A nanobody against UDP-N-acetylmuramoylalanine--D-glutamate ligase

The starting design was a nanobody placed against a Bacillales sequence annotated as UDP-N-acetylmuramoylalanine--D-glutamate ligase, possibly a single domain of it. All complexes described here were modelled, and every binding outcome is a prediction drawn from them rather than a measurement.

Target: MRPIIELCVNNVHQGTDQLMKRLAALPEVDVIEYGCLGNCGECFLFPYAYVNGEIVAAETAEQLYDVIMEQVREIQAWEQPDAD

Starting nanobody: QVQLVESGGGLVQAGGSLRLSCAASGYTSSINFMGWYRQAPGKERELVAGIFYPNGFIYYADSVKGRFTISRDNAKNTVYLQMNSLKPEDTAVYYCAAETRLNPGYMYWGQGTQVTVSS

The two are predicted to dock like this:
Amino acid sequence: MRPIIELCVNNVHQGTDQLMKRLAALPEVDVIEYGCLGNCGECFLFPYAYVNGEIVAAETAEQLYDVIMEQVREIQAWEQPDAD
Amino acid sequence: QVQLVESGGGLVQAGGSLRLSCAASGYTSSINFMGWYRQAPGKERELVAGIFYPNGFIYYADSVKGRFTISRDNAKNTVYLQMNSLKPEDTAVYYCAAETRLNPGYMYWGQGTQVTVSS
């Protein structure tokens, strides 16, 4: 099952519109954009996302992409158990 | 259901230090964010510092960078705010806040602790 990445539409002030485009081009993830996901004030302070319900944040949208993809890779590794 | 209790506030002279503590109780294993907010009279509540547990990102407001340090003790489910080089403009009620992965977007709040910095 593909990891679900959730972004706040108002987080574009932090550069997440380009992040959205990068993630939407990947076949291994599903990206959903919502209106405010709770604390709308934070959308203006730093880029953040939820990856399968787990909140992650970073200084920049570019760093957030790397954080998201690290979480995606960990989820995918979990779904492929060892072949021992 | 998470309960948050702050402590460590008080009156201090400018240039002094205080350490705030926030003890979390209840279903604390689901916490994935904890932070400190402050609100001065007549002003909006503002995020001062926060820790995002899944990836370890720490945020500081520009007004406190280099002076305040947020840290946590997972064994005690406690978050601290070390406040150094305090200024009169740091005077506010400081609130601990938490978000859980079981209720994304919902923030649990403590009752607040007063910090007063005199010149």

Residues are numbered sequentially along each chain, without an antibody numbering scheme. The nanobody's CDR2 loop lay along the target strand containing Ile55, Val56 and Ala57, while its Leu47 and Tyr59 rested on target Leu45 and Phe46. In CDR3, Glu99 and Pro104 met target Tyr50, and Arg101 formed a salt bridge with target Glu54. Framework residue Tyr37 hydrogen-bonded to target Glu42. Each round applied swaps to the running best nanobody.

Round 1. Swapping tyrosine 59 to serine and methionine 107 to tyrosine was predicted to impair binding severely. In CDR2, Tyr59 had covered target Leu45 and Phe46, whereas Met107 in CDR3 had only grazed target Asn39 and Glu42. The variant could not be placed reliably, so its contacts offered no explanation, and the starting design was kept.

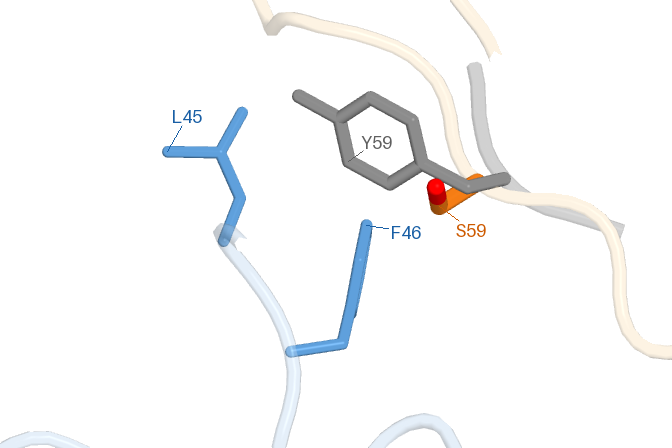
The swap of tyrosine 59 to serine near target Leu45 and Phe46, with the old side chain in gray, the new in orange and target residues in blue. These views use one predicted model apiece and draw its polar contacts as dashes; the text counts only contacts that most of the models share.

Round 2. With proline 54 changed to lysine and asparagine 55 to leucine, predicted affinity fell sharply. Pro54 had leaned on target Ile55, and Asn55 had touched target Val56 and Val67 while hydrogen-bonding to the backbone of Ala57. Leucine's side chain cannot make that bond, a possible cost, although no dependable pose emerged to confirm it.

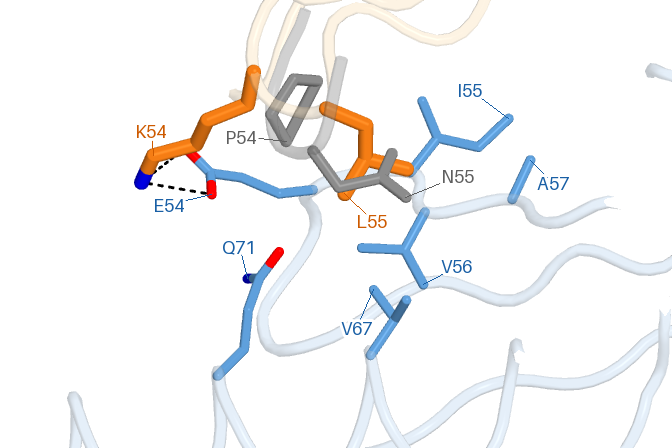
Proline 54 to lysine and asparagine 55 to leucine, beside target Ile55, Val56, Ala57 and Val67.

Round 3. Asparagine 32 to valine, tyrosine 59 to arginine, arginine 101 to asparagine and glycine 105 to lysine were together expected to reduce affinity greatly. Neutral asparagine could not preserve the salt bridge to target Glu54, and lysine added bulk where glycine had skirted target Leu37 and Tyr50. Either may have mattered, but the binder's placement was too uncertain to tell.

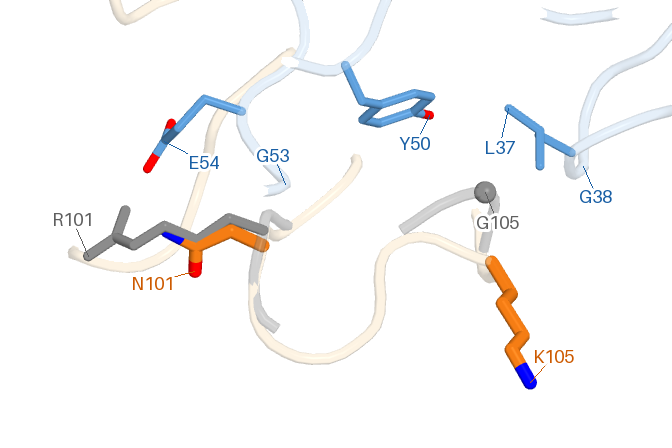
Glycine 105 to lysine and arginine 101 to asparagine, overlaid on the earlier pose near target Leu37, Tyr50 and Glu54.

Round 4. The variant carrying phenylalanine 52 to methionine and proline 54 to phenylalanine was predicted to bind far more weakly. Phe52 had spanned target Phe46, Ile55 and Ala57. Flexible methionine may cover that nonpolar patch less well than a flat ring, though without a credible pose its effect could not be separated from that of Phe54.

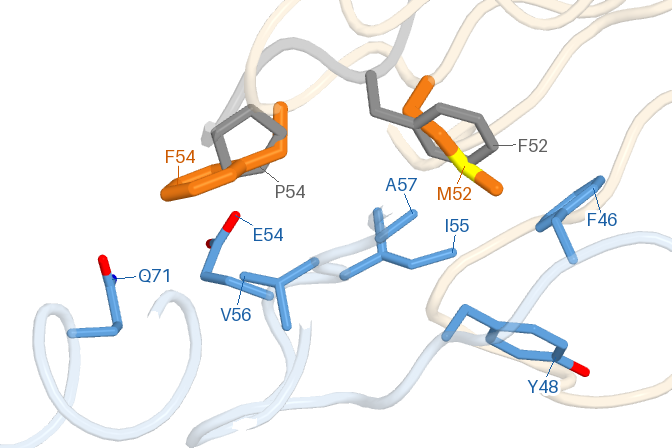
Phenylalanine 52 to methionine and proline 54 to phenylalanine, with target Phe46, Ile55, Val56 and Ala57.

Round 5. Changing phenylalanine 57 to serine and glutamate 99 to lysine lowered predicted affinity steeply. The binder's Phe57 had lain across target Ala57, Ala58 and Glu59, and its Glu99 had hydrogen-bonded to target Tyr50. The pair removed a broad ring and replaced a hydrogen-bond acceptor with a long cation. No trustworthy complex resulted, and the starting design remained the running best.

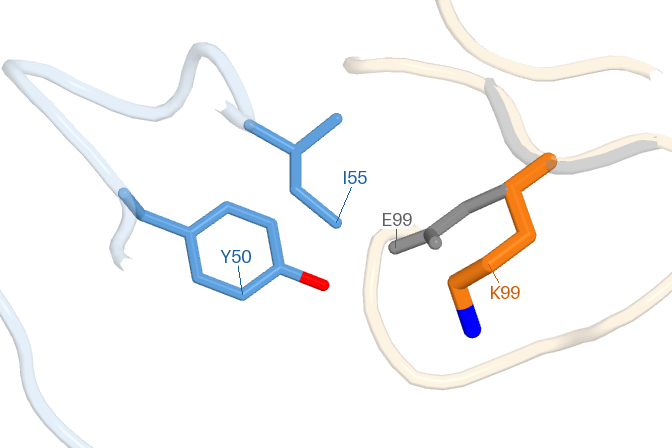
Glutamate 99 to lysine, superimposed on the earlier pose beside target Tyr50 and Ile55.

Round 6. Proline 54 to isoleucine, combined with methionine 107 to tyrosine, was expected to enhance affinity. Where proline had touched target Ile55, isoleucine reached target Glu54, Val56 and the helix residue Gln71. Tyr107 replaced a glancing contact with a hydrogen bond to target Glu42, although the binder's Asn55 slipped off target Val56. Branched nonpolar packing and the new hydrogen bond may both have helped. Both swaps were carried forward.

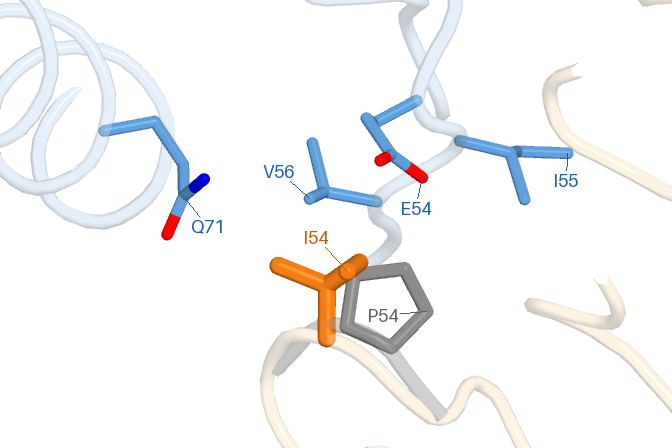
Proline 54 to isoleucine among target Glu54, Ile55, Val56 and Gln71.

Round 7. Swapping asparagine 55 to valine and glutamate 99 to tryptophan was predicted to impair binding. Valine nestled against target Val56 and Val67 but gave up the bond to the Ala57 backbone. Tryptophan left target Tyr50 for Glu42 and Ile55. Although the binder's Tyr107 gained a hydrogen bond to target Asn39, the added contacts apparently did not repay the lost polar anchors, and the round 6 design stood.

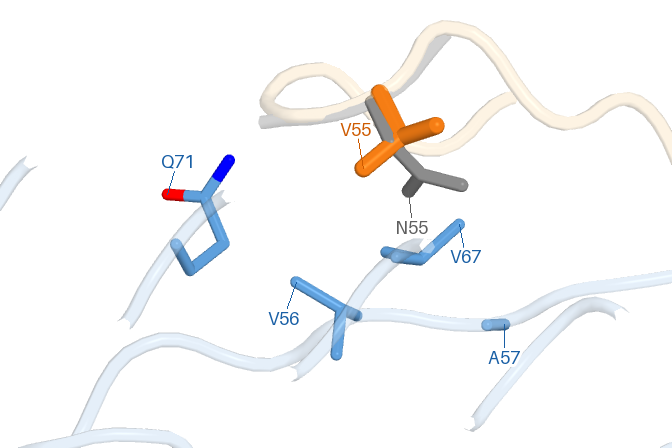
Asparagine 55 to valine near target Val56, Ala57, Val67 and Gln71.

Round 8. After asparagine 32 to glutamine, isoleucine 54 to arginine, asparagine 55 to valine and proline 104 to glycine, predicted affinity dropped heavily. Asn32 in CDR1 had by then been hydrogen-bonded to target Glu54, and Pro104 had sat against target Tyr50 and Gly53. Glycine removes such packing and loosens a loop, while arginine put charge beside nonpolar target Val56. These remained conjectures, since no clear pose was found.

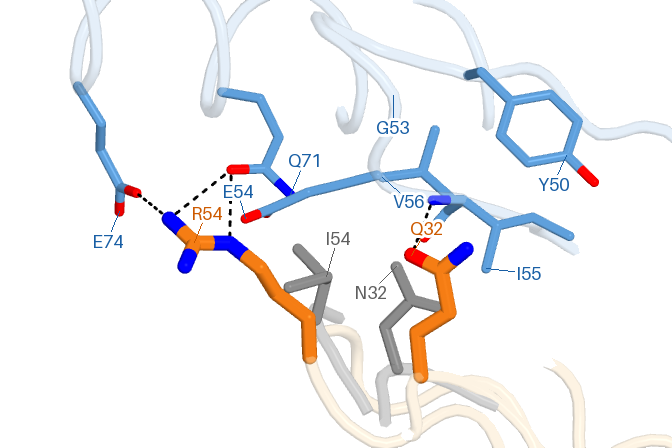
Isoleucine 54 to arginine and asparagine 32 to glutamine, around target Glu54, Ile55, Val56 and Gln71.

Round 9. A design with asparagine 32 to glutamine, phenylalanine 52 to methionine, tyrosine 59 to isoleucine and glycine 105 to tyrosine was predicted to bind much more weakly. Gln32 hydrogen-bonded to the backbone of target Gly53 and Ile55, and Tyr105 to target Glu6. However, Met52 no longer reached target Phe46, Ile59 missed target Leu45, and the backbone bond from position 105 to target Tyr50 disappeared. The losses seemingly outweighed the new bonds.

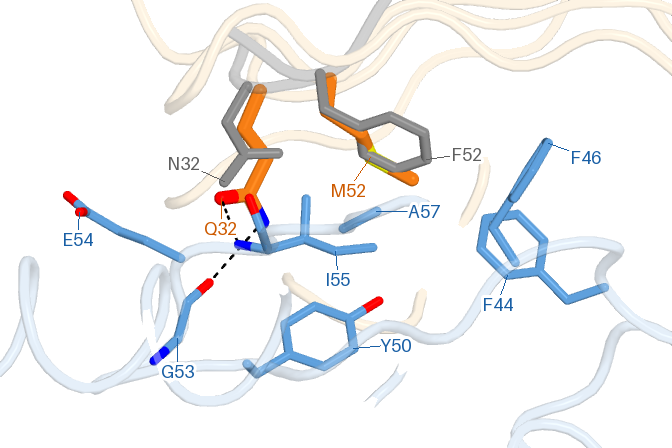
Asparagine 32 to glutamine and phenylalanine 52 to methionine, facing target Phe46, Gly53, Ile55 and Ala57.

Round 10. Asparagine 32 to isoleucine, phenylalanine 33 to serine, phenylalanine 57 to tyrosine and arginine 101 to tyrosine were expected to reduce affinity markedly. The binder's Asn32 and Arg101 had both engaged target Glu54, and their replacements offered that acid less polar company. Tyr57 retained a ring for target Phe46, but with the pose unresolved, even this mild swap could not be judged alone.

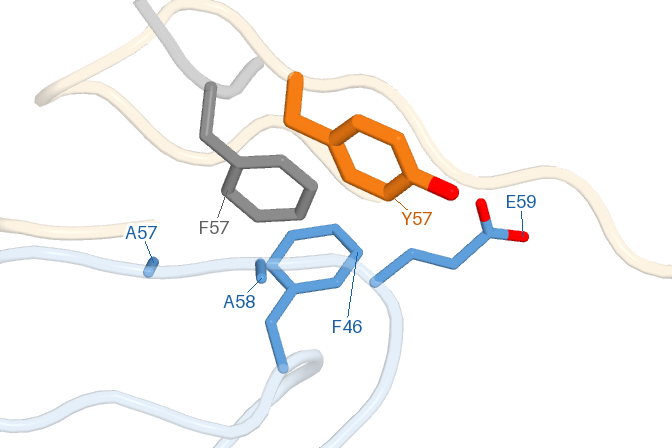
Phenylalanine 57 to tyrosine next to target Phe46, Ala57, Ala58 and Glu59.

Round 11. Predicted affinity rose with tyrosine 59 to serine, glutamate 99 to asparagine, leucine 102 to aspartate and proline 104 to isoleucine. Ile104 kept proline's contacts with target Tyr50 and Gly53 and extended to the strand residues Glu6 and Tyr34. Asp102 formed a backbone-to-backbone hydrogen bond with target Gly53, where leucine had made no lasting contact. Asn99 preserved the bond to target Tyr50 without a negative charge, which may suit this acidic target.

Ser59 touched target Phe46 but not Leu45; its presence here showed that the predicted loss in round 1 depended on context. The binder's Tyr37 shifted its hydrogen bond from target Glu42 to the Gly41 backbone, and its Phe33 met target Phe44. No swap could be credited alone, and all four entered the running best.

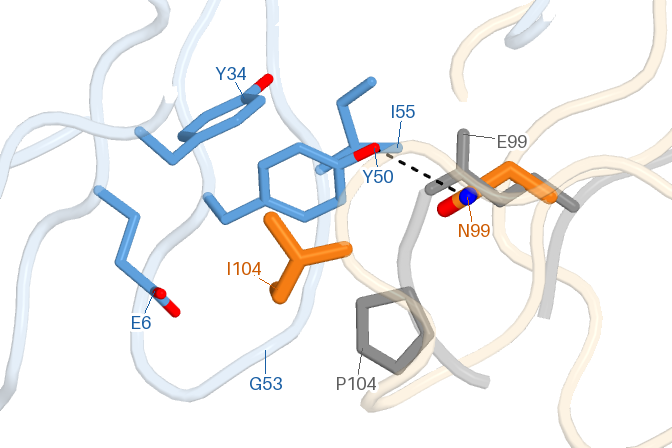
Proline 104 to isoleucine and glutamate 99 to asparagine, with target Glu6, Tyr34, Tyr50 and Gly53.

Round 12. The swaps asparagine 32 to phenylalanine and phenylalanine 57 to tryptophan were predicted to impair binding badly. Asn32 had only brushed target Glu54 and Ile55, whereas Phe57 already fitted against target Phe46 and Ala57 through Glu59. Both replacements were larger and may have crowded the interface, but no convincing pose was available to show this.

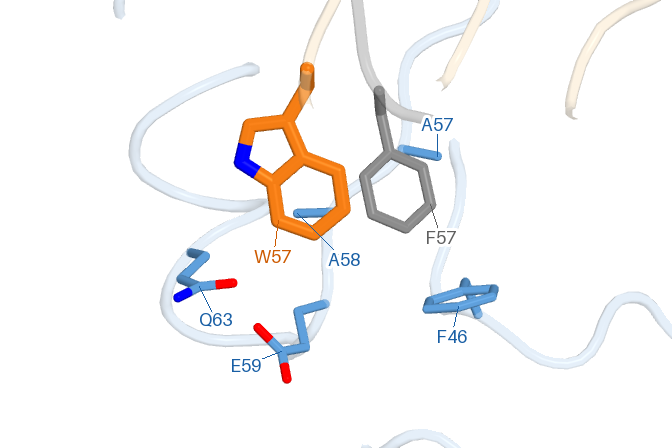
Phenylalanine 57 to tryptophan beside target Phe46, Ala57, Glu59 and Gln63.

Round 13. Introducing asparagine 32 to isoleucine, phenylalanine 52 to glutamate, phenylalanine 57 to proline and aspartate 102 to glutamate caused a large fall in predicted affinity. Phe52 had come to contact target Phe44, Phe46 and Ile55 through Ala57, an unwelcoming setting for a carboxylate. Proline also removed the neighbouring ring at binder position 57. Lost aromatic packing was a plausible cause, though the variant settled into no reliable position.

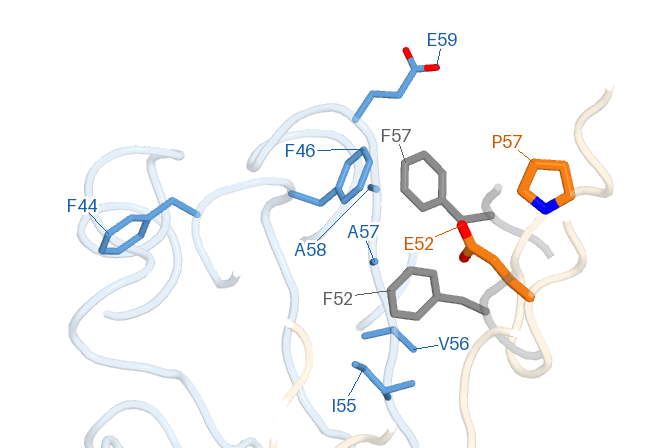
Phenylalanine 52 to glutamate and phenylalanine 57 to proline, opposite target Phe44, Phe46, Ile55 and Ala57.

Round 14. With isoleucine 54 to tyrosine, serine 59 to tryptophan, arginine 101 to lysine and glycine 105 to leucine, the nanobody was predicted to bind far more weakly. Tyr54 hydrogen-bonded to target Glu74, Trp59 regained target Leu45, and Lys101 kept the salt bridge to target Glu54. Yet Leu105 touched target Leu37 instead of bonding to Tyr50, and the pose shifted, parting the binder's Phe33 from target Phe44 and its Tyr37 from target Gly41. The added bulk may have displaced the binder.

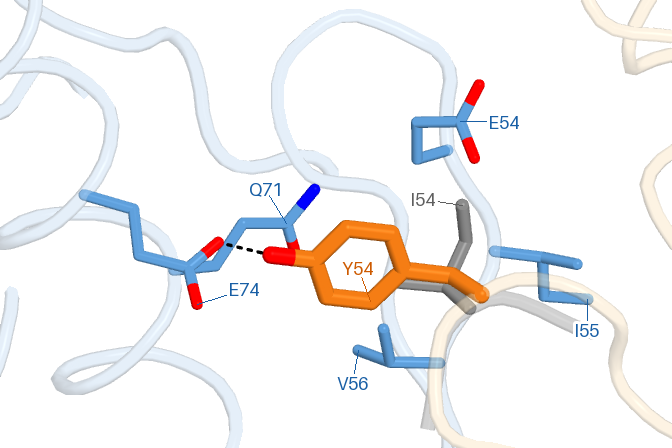
Isoleucine 54 to tyrosine near target Val56, Gln71 and Glu74.

Round 15. Serine 59 to leucine and glycine 105 to serine were expected to reduce affinity drastically. Ser59 had touched target Phe46, and Gly105 had bonded through its backbone to target Tyr50. Glycine permits close approaches and backbone angles that even serine may not, but the complex was too uncertain to assign the loss to either swap.

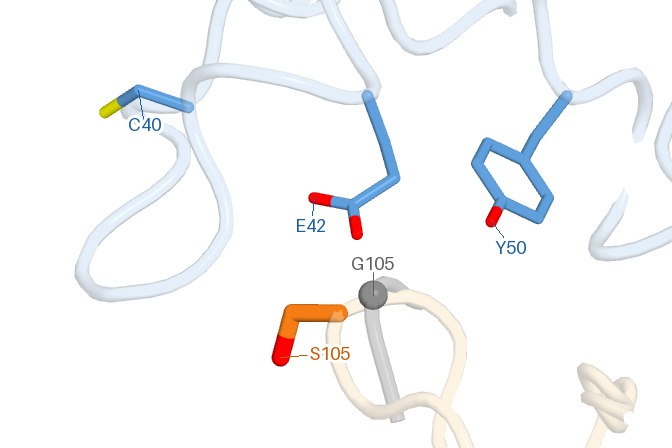
Glycine 105 to serine, shown with target Cys40, Glu42 and Tyr50.

Round 16. Predicted affinity fell a long way on changing glycine 105 to alanine and tyrosine 107 to asparagine. Ala105 lost the backbone bond to target Tyr50 and merely skimmed Leu37 and Gly38. Asn107 hydrogen-bonded to target Asn39, abandoning tyrosine's hold on Gly41 and Glu42. The binder's Phe33 and Tyr37 also lost target Phe44 and Gly41, respectively, suggesting that the disturbance spread beyond CDR3.

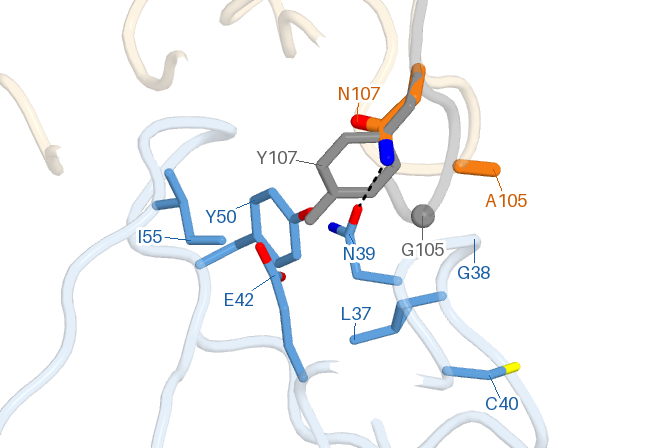
Tyrosine 107 to asparagine and glycine 105 to alanine, around target Leu37, Asn39, Glu42 and Tyr50.

Round 17. The combination of asparagine 32 to aspartate, serine 59 to glycine, isoleucine 104 to leucine and tyrosine 107 to serine was predicted to impair binding greatly. Leu104 retained target Glu6, Tyr34 and Tyr50 but not Gly53, Gly59 scarcely met target Phe46, and Ser107 lost the bond to target Glu42. The binder's Asn99 also left target Tyr50. New contacts from Asp32 to target Ile55, and a salt bridge from binder Lys65 to target Glu59, apparently did not compensate.

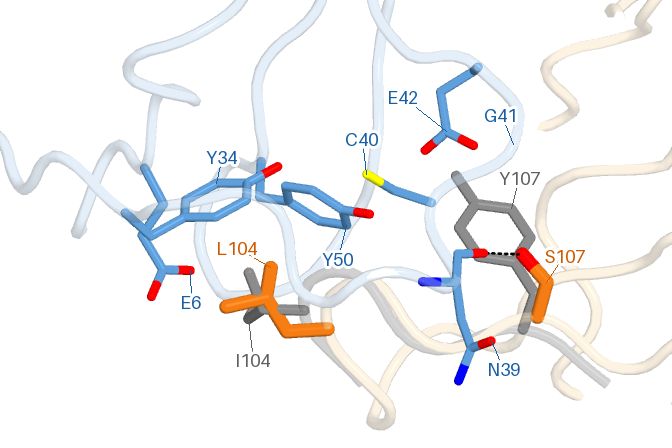
Isoleucine 104 to leucine and tyrosine 107 to serine, with target Glu6, Tyr34, Glu42 and Tyr50.

The best design overall was that of round 11, carrying Ile54, Ser59, Asn99, Asp102, Ile104 and Tyr107. Its interface was confidently modelled, and it was predicted to bind far more tightly than the starting nanobody.

Final nanobody: QVQLVESGGGLVQAGGSLRLSCAASGYTSSINFMGWYRQAPGKERELVAGIFYINGFISYADSVKGRFTISRDNAKNTVYLQMNSLKPEDTAVYYCAANTRDNIGYYYWGQGTQVTVSS

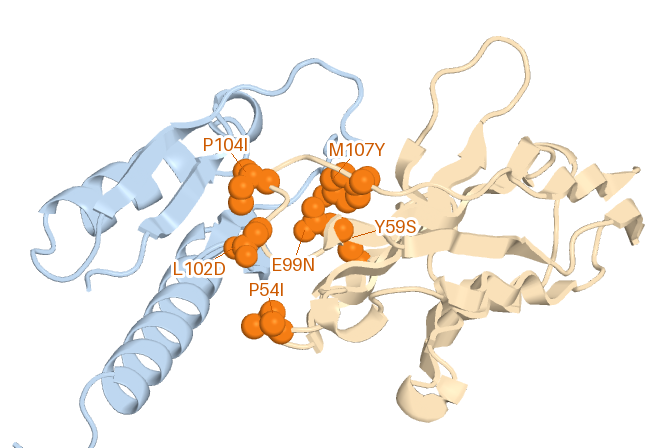
The whole final complex, with the target in pale blue, the binder in pale orange and side chains differing from the start as orange spheres.

Because swaps always came in groups, the preferences of this target are inferences. In CDR2, the predictions favor phenylalanine at binder positions 52 and 57, covering target Phe46 and the strand through Ala57. They favor branched, nonpolar isoleucine at 54 against target Val56 and Gln71, and asparagine at 55 to hydrogen-bond with the target backbone. Serine sufficed at 59 alongside the other retained swaps.

In CDR3, the predictions favor surrounding target Tyr50 with a hydrogen-bonding side chain at 99, isoleucine at 104 and glycine at 105. Arginine at 101 pairs with target Glu54, the backbone at 102 meets target Gly53, and tyrosine at 107 engages target Gly41 and Glu42, supported by the binder's Tyr37. The modelled results argue against any side chain at 105, charged or aromatic residues at 54, replacing either CDR2 phenylalanine, and trading established hydrogen bonds for bulk. New contacts were no guarantee of higher predicted affinity when these anchors were lost.